Engineer: The target is a Uma2 family endonuclease from Cyanobacteriota: MTFTQKLTFADYLALEDSRQEEKLELINGELIALPPEAWLNNDIAMFVFLQLVAIGVPFQRVKVNSCELQTPVLEVGDAANRYPDLVVVEPVHRAHPSQRMTITLEMPPPLWVMEVVSPGKTNRDRDYIRKRAQYAAVGIPEYVIVDPEEQAVLVLRLEQGEYIEAGRYTGERPLQSPTFPALNLTAAQVLSAGQDG

The starting minibinder, 88 residues long, is: SLYYPAYARIRRVHEVIFADPELAKEYKKLVREKQKANQGDEEAKKEAKKLWKELIEKVRKKMKELGYTDKDKTEKAIAFVFGSFKIK

Structure prediction before any mutation:
């Protein structure tokens, strides 16, 4: 711990070069570079993007691996910002489209967030425990976890500041998104989106 | 049409807050005090609880002034918006 080197999120946003070169997370006041994204995670996110656009969500409101989301730090080690694999935003978030693509805690929450789980206990715990708590505290109405290792899709809806399970889907079961009831795809379709490309 | 019908009144609560400069200011202050409280600041925790209660009442009054007469639907939307600010 250094009391003279700890950045706040506001300090981080003021850095000229922080917003363009690489994805950084602010953890315990220090900037940590994110590892490169896996092909599978991006393919799944892009597939879901296409399905959301197909049911009428404007493409400008569906961001894949690109929208920065400020998150509350609820425990030591929580990042103060995240880059979800997919974010559905509201028109207010893009009121100034030339500006940095960041949703802060002083804005309304985004409508929907999806994470694709990378292998390993640390990555799993981050999506299932830490991000789940942080995204609930942001106020995001629905959080979807796509888990290739478990071959499952978990749909969580926000209730009274906490996520409850709306459903867990495997195989050919149709996904049920409370936010997007017209979304017509199975867990198998989502989980297999990275194949045969 | 929108693929967000279950949250229409929730979206409207946010719109009402951010269209009113004084409500938006208080909302942002609540956010900042909540962030400090999350990091152990006990004075910020007390202030966030006070702001939370005050802001809910102001939003309730504003929604009524704007003609939102379905009290049950409006109260559920307010509870949804402010549920994430609850201090344990």
């Amino acid at each position: 711990m250094t009391f003279t080197q700890k950045l706040t999120f506001a300090d981080y946003l003021a850095l000229e070069d922080s917003r363009q070169e690489e994805k950084l997370e602010l953890i315990n006041g220090e900037l940590i570079a994110l590892p490169p994204e896996a092909w599978l995670n991006n393919d799944i996110a892009m597939f879901v993007f296409l399905q959301l656009v197909a049911i009428g969500v404007p493409f400008q409101r569906v961001k894949v691996n690109s929208c920065e989301l400020q998150t509350p730090v609820l425990e030591v080690g929580d990042a103060a910002n995240r880059y979800p694999d997919l974010v559905v935003v509201e028109p207010v978030h893009r009121a100034h489209p030339s500006q940095r693509m960041t949703i802060t805690l002083e804005m309304p929450p985004p409508l929907w967030v999806m994470e694709v789980v990378s292998p390993g206990k640390t990555n799993r715990d981050r999506d299932y425990i830490r991000k789940r708590a942080q995204y609930a505290a942001v106020g995001i109405p629905e959080y979807v976890i796509v888990d290739p290792e478990e071959q499952a899709v978990l749909v969580l809806r926000l209730e009274q500041g906490e996520y409850i399970e709306a459903g867990r889907y495997t195989g050919e079961r149709p996904l049920q998104s409370p936010t997007f009831p017209a979304l017509n795809l199975t867990a198998a379709q989502v989980l297999s989106a990275g194949q045969d490309g | 049409s929108l693929y967000y019908p279950a949250y229409a009144r929730i979206r409207r609560v946010h719109e009402v807050i951010f269209a009113d400069p004084e409500l938006a200011k208080e909302y942002k202050k609540l956010v900042r005090e909540k962030q400090k409280a999350n990091q152990g600041d006990e004075e910020a925790k007390k202030e966030a609880k006070k702001l939370w209660k005050e802001l809910i009442e102001k939003v309730r009054k504003k929604m009524k002034e704007l003609g939102y007469t379905d009290k049950d639907k409006t109260e559920k939307a307010i509870a949804f918006v402010f549920g994430s600010f609850k201090i344990k």

Where does it sit?

Analyst: Mostly on target loops. Its opening loop and first helix meet the target's Pro108, Pro109, Leu111, Pro141, Thr179 and Phe180. Helix 2 faces target Leu105 and Glu106, and helix 4 reaches Ala137 and Leu158. All structures and binding effects here come from computation, not measurement.

Engineer: Take R11L+G83S. The binder's Arg11 grazes target Glu90, and its Gly83 grazes target Gln160 and Gly161. Do these changes hurt binding?

Analyst: Yes, predicted binding falls sharply. Leu11 rests against target Glu90 and Ser83 against Gln160, while binder Ser84 stops packing against target Ala137. Losing a positive charge beside a glutamate may matter, but neither change is isolated.

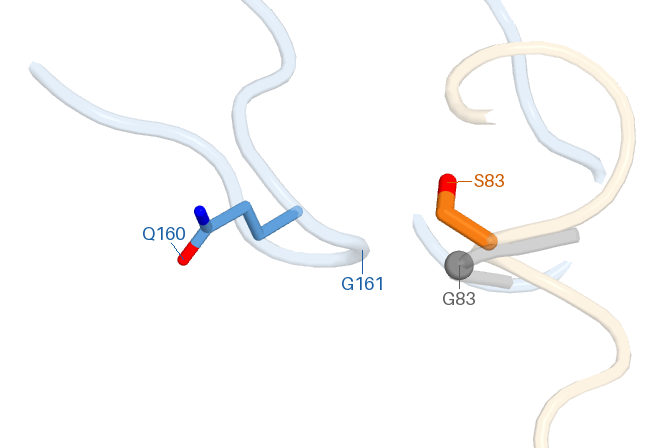
G83S beside target Gln160 and Gly161, with the old side chain gray, the new one orange and target residues blue. Only one of the repeated predictions is pictured each time, with dashes for its possible hydrogen bonds; some don't hold up in repeat predictions, and the text doesn't count them.

Engineer: Phe18, in helix 1, lies against target Pro108. How would you describe the impact of F18N?

Analyst: Strongly negative, most likely. The variant has no reliable predicted placement. Aromatic rings stack well on proline, and a small polar amide probably cannot replace that surface.

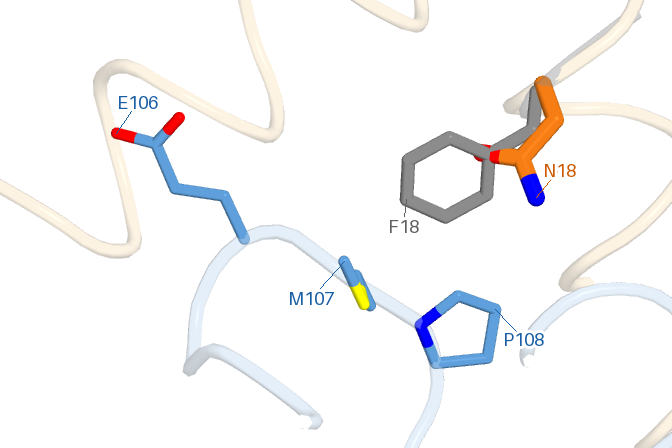
F18N laid onto the earlier design's pose, near target Glu106, Met107 and Pro108.

Engineer: F18M+N38I changes that same ring and helix 2's Asn38, which skims target Pro72, Val73 and Leu74. Beneficial, detrimental or neutral?

Analyst: Detrimental, by a large predicted margin. Met18 still meets target Pro108 and Ile38 settles on Leu74, but binder Ser84 loses target Ala136 and Ala137. Flexible methionine may replace a ring poorly, though either change could be responsible.

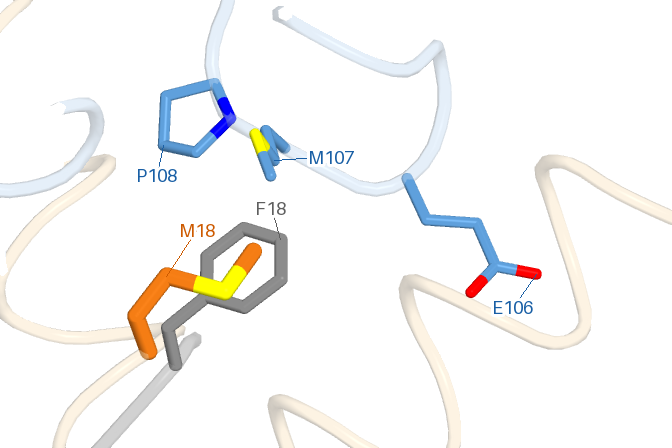
F18M beside target Glu106, Met107 and Pro108.

Engineer: Arg32, in helix 2, forms a salt bridge with target Glu106. Does R32L hurt?

Analyst: Yes, modelled binding is far worse. Leucine hardly reaches the glutamate, so the lost charge pairing is the likely cause.

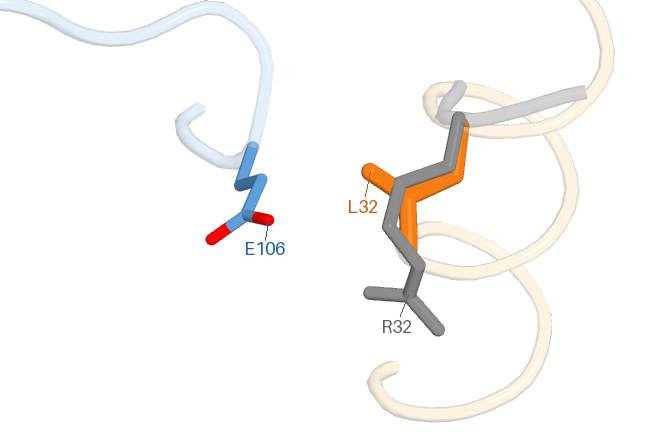
R32L beside target Glu106.

Engineer: His14, in helix 1, sits against target Pro108 and Pro109. What impact does H14S have?

Analyst: Very negative, most likely, with no dependable bound arrangement predicted. Serine is probably too small to cover the proline pair.

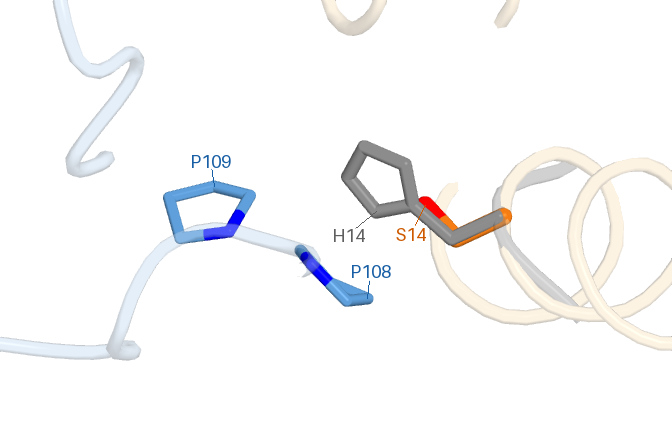
H14S laid onto the earlier design's pose, near target Pro108 and Pro109.

Engineer: Tyr4, in the opening loop, contacts target Leu111. Choose a label for Y4S: beneficial, detrimental or neutral.

Analyst: Beneficial in the prediction, so it becomes the running best. Ser4 hydrogen-bonds to the backbone of target Pro178, and its own backbone bonds to that of Thr179. Binder Leu2 gains target Gly56, and binder Arg11 takes up Leu111, though close to the target's similarly charged Arg61. A small side chain probably lets the two backbones approach.

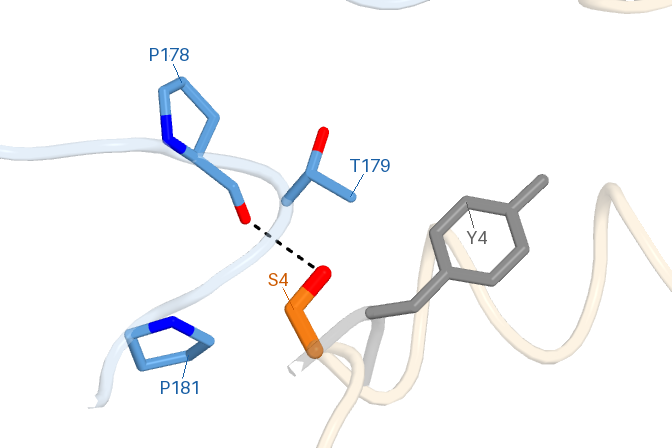
Y4S near target Pro178, Thr179 and Pro181, with the old binder laid onto the new pose.

Engineer: S4F+T69D replaces that hydrogen-bonding serine and the binder's Thr69, a loop residue with no lasting target contact. Does binding suffer?

Analyst: Yes, heavily, as modelled. Phe4 keeps the backbone bond to target Thr179 but loses the bond to Pro178, and binder Ser84 stops packing against target Ala137. Asp69 makes no steady contact either, so position 4 is the likelier cause.

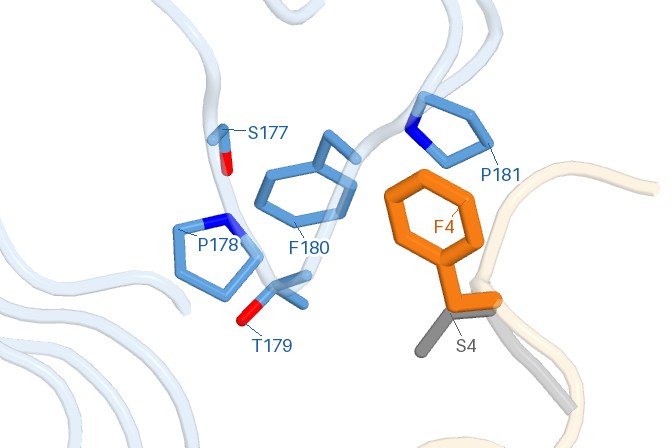
S4F beside the target stretch from Ser177 to Pro181.

Engineer: Lys28, in helix 2, leans on target Glu106. How would you describe the effect of K28R?

Analyst: Negligible for predicted binding, most likely. Arginine makes the same contact, presumably because both side chains are long and positive. The running best keeps lysine.

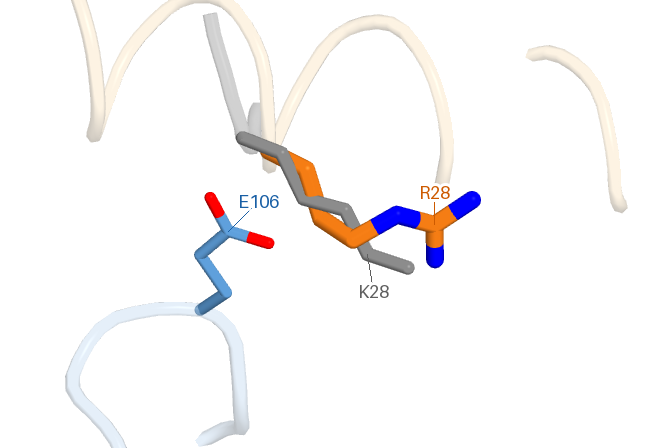
K28R beside target Glu106.

Engineer: S4F+R32H+S84N alters Ser4, bonded to target Pro178 and Thr179, and Arg32, paired with target Glu106. Ser84, in helix 4, bonds to target Ala136's backbone and touches Ala137. Which label fits?

Analyst: Detrimental, with weaker binding expected. Phe4 only brushes target Thr179, and His32 holds no stable contact. Asn84 bonds to the backbones of target Ala137 and Val138 and touches Gly139. That may partly offset the losses, but its separate effect is unknown.

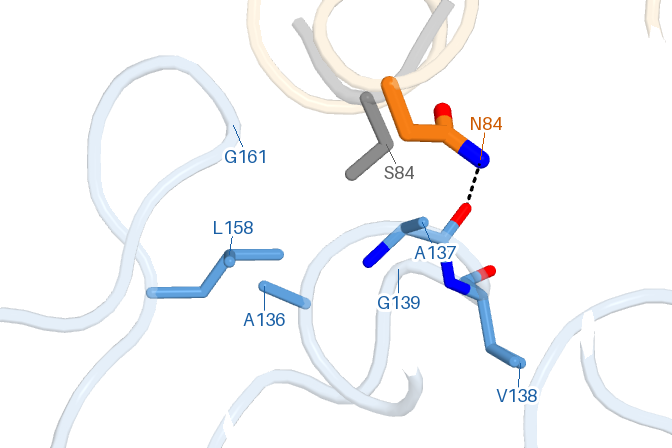
S84N beside target Ala136, Ala137, Val138 and Gly139.

Engineer: R32M+Q35V+N38V reworks helix 2, where Arg32 pairs with target Glu106, Gln35 meets target Leu105, and Asn38 skims target Pro72 through Leu74. Does it hurt?

Analyst: Yes, the computed loss is large. Val38 rests on target Leu74, but Met32 and Val35 make only glancing contacts, and binder Ser84 loses its partners. The missing salt bridge probably contributes, as with R32L.

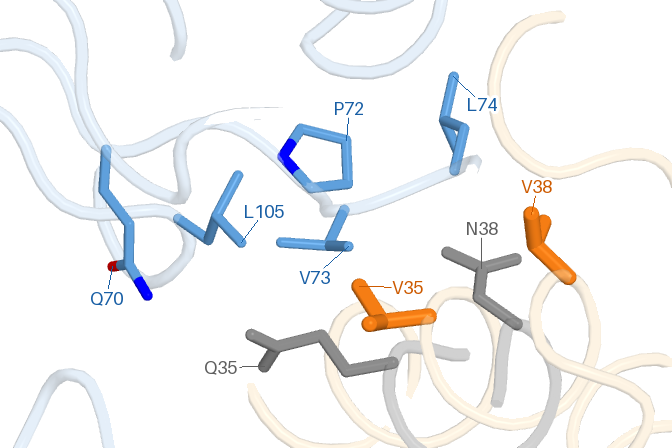
N38V and Q35V near target Gln70, Pro72, Val73, Leu74 and Leu105.

Engineer: Binder Tyr3 contacts target Leu111, Thr179 and Phe180, while Tyr7, in helix 1, contacts target Pro141, Pro178 and Thr179. What is the impact of Y3W+Y7F?

Analyst: Most likely negative, with a steep predicted drop. Trp3 loses target Thr179 and Phe7 loses target Pro178, while their other contacts remain. Both hydroxyls disappear and position 3 grows bulkier, either of which could spoil the fit.

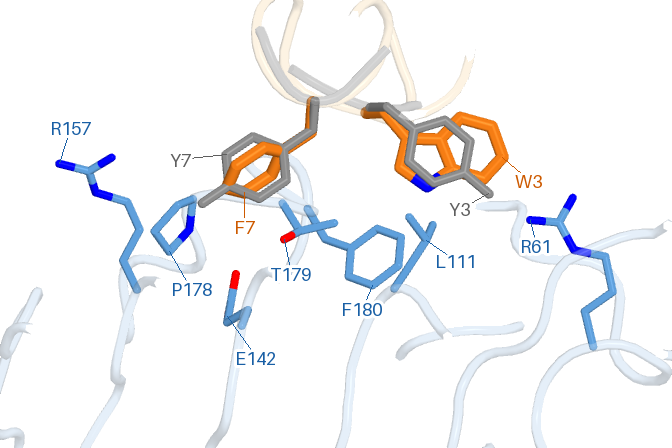
Y3W+Y7F near target Arg61, Leu111, Pro178, Thr179 and Phe180.

Engineer: Y7I+H14W changes that same Tyr7, plus His14, which covers target Pro108 and Pro109. Beneficial, detrimental or neutral?

Analyst: Beneficial, as predicted, and both changes enter the running best. Ile7 keeps target Pro141 and Thr179, Trp14 keeps the proline pair, and binder Phe18 gains target Val92. Yet binder Gln35 and Ser84 lose contacts, so the contacts alone don't explain the gain or show which change supplies it.

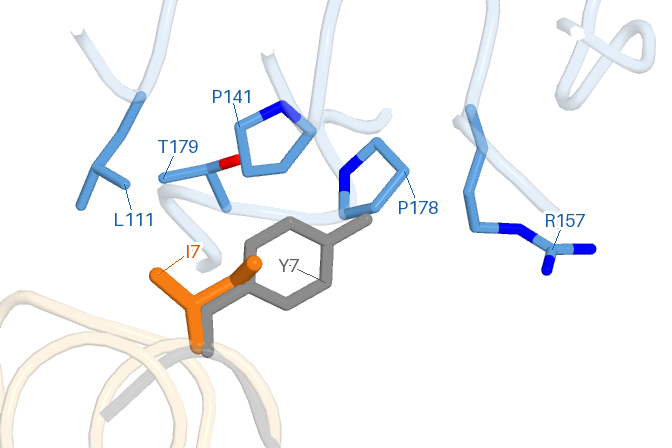
Y7I near target Leu111, Pro141, Pro178 and Thr179.

Engineer: Binder Ser4 now touches target Pro181 besides bonding to Pro178 and Thr179. Does S4F alone hurt?

Analyst: Yes, expected binding is much weaker. Phe4 lies against target Pro178 and Thr179 and keeps the bond between backbones, but the hydrogen bond to Pro178 goes. Binder Leu2, Ile7 and Arg11 also lose packing, suggesting that the ring displaces its neighbours.

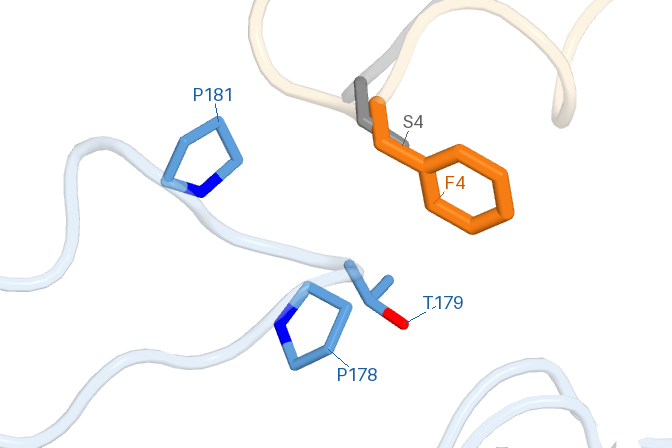
S4F beside target Pro178, Thr179 and Pro181.

Engineer: Consider W14H+V31A+S84R. Trp14 covers the target's proline pair, Val31 in helix 2 touches target Leu105 and Glu106, and Ser84 now has no steady partner. How would you describe the impact?

Analyst: Positive, most likely. Predicted binding improves, and this variant becomes the running best. His14 keeps both prolines, and Ala31 keeps only target Glu106. Arg84 hydrogen-bonds to the backbones of target Met107 and Val138 and lies against Pro109 and Val138, while binder Gln35 gains a bond to target Gln70. Arginine's long reach to backbone oxygens is a plausible reason, though the changes aren't separated.

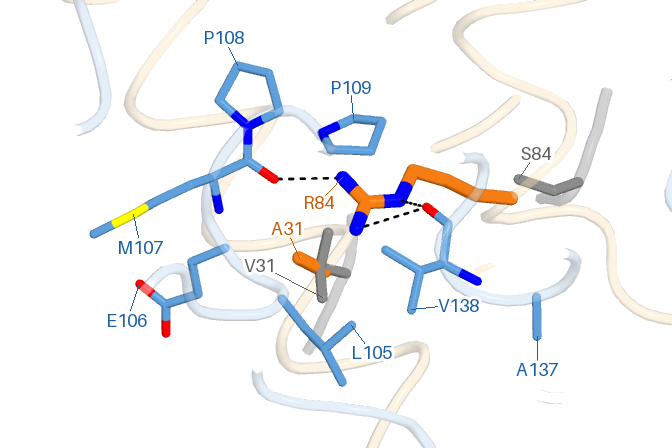
S84R and V31A near target Leu105 through Pro109, Ala137 and Val138.

Engineer: Binder Leu2 touches target Ile55, Gly56, Val57 and Phe180. Ile7 touches target Leu111, Pro141 and Thr179, and Ala31 touches target Glu106. Which label suits L2M+I7W+A31R?

Analyst: Detrimental, and severely so in the prediction. No trustworthy placement emerges, so there are no contacts to explain it. Crowding by the larger side chains is only a guess.

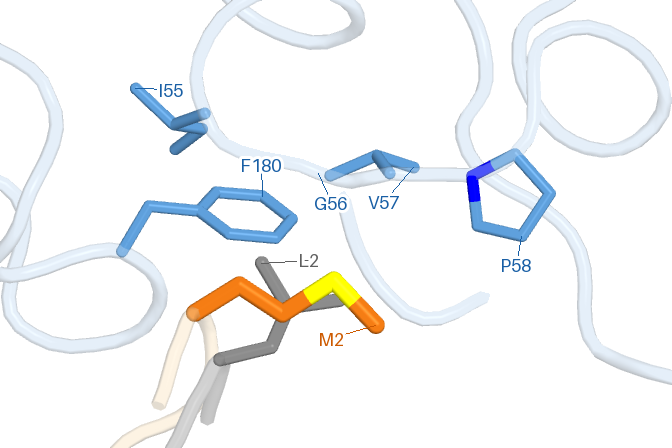
L2M near target Ile55, Gly56, Val57, Pro58 and Phe180.

Engineer: F18Q+R84L replaces Phe18, against target Val92 and Pro108, and Arg84, bonded to target Met107 and Val138. Does it hurt binding?

Analyst: Yes, predicted binding weakens. Gln18 keeps both neighbours, but Leu84 merely touches target Val138. Binder His14 loses target Pro109, and binder Gln35 loses its bond to target Gln70. The missing ring and hydrogen bonds could both contribute.

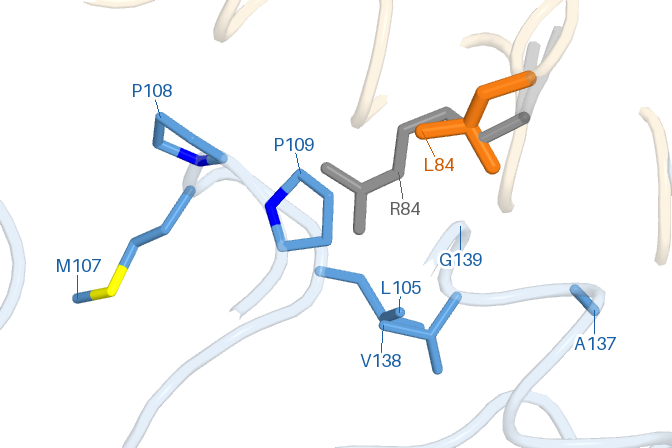
R84L near target Met107, Pro108, Pro109 and Val138.

Engineer: Which design is best overall?

Analyst: The one carrying Y4S+Y7I+V31A+S84R relative to the start. It has a confidently modelled interface and far better predicted binding.

Its sequence is: SLYSPAIARIRRVHEVIFADPELAKEYKKLAREKQKANQGDEEAKKEAKKLWKELIEKVRKKMKELGYTDKDKTEKAIAFVFGRFKIK

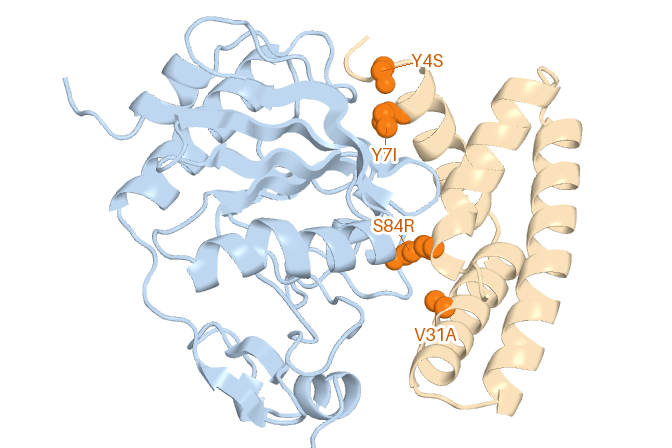
The whole final complex, with the target pale blue, the binder pale orange and side chains that differ from the start as orange spheres.

Engineer: So what does this target want from a binder?

Analyst: The predictions favor covering its loop prolines and hydrogen-bonding to its exposed backbone. Single changes give the clearest support to a small serine at binder position 4, beside target Pro178 and Thr179; rings at 14 and 18, over the target's Pro108 and Pro109 patch; and arginine at 32, paired with target Glu106. Position 28 accepts lysine or arginine.

Combined changes suggest isoleucine at 7, against target Leu111 and Pro141, and arginine at 84, reaching the backbones of target Met107 and Val138, with alanine accommodated at 31. In the best model, binder Leu2, Tyr3 and Phe80 also cover hydrophobic surface, and Tyr3 hydrogen-bonds to target Arg61.

The predictions argue against an aromatic at 4, small polar residues at 14 or 18, and losing the charge at 32. Added hydrophobic contact with target Leu74 does not rescue the variants that make it.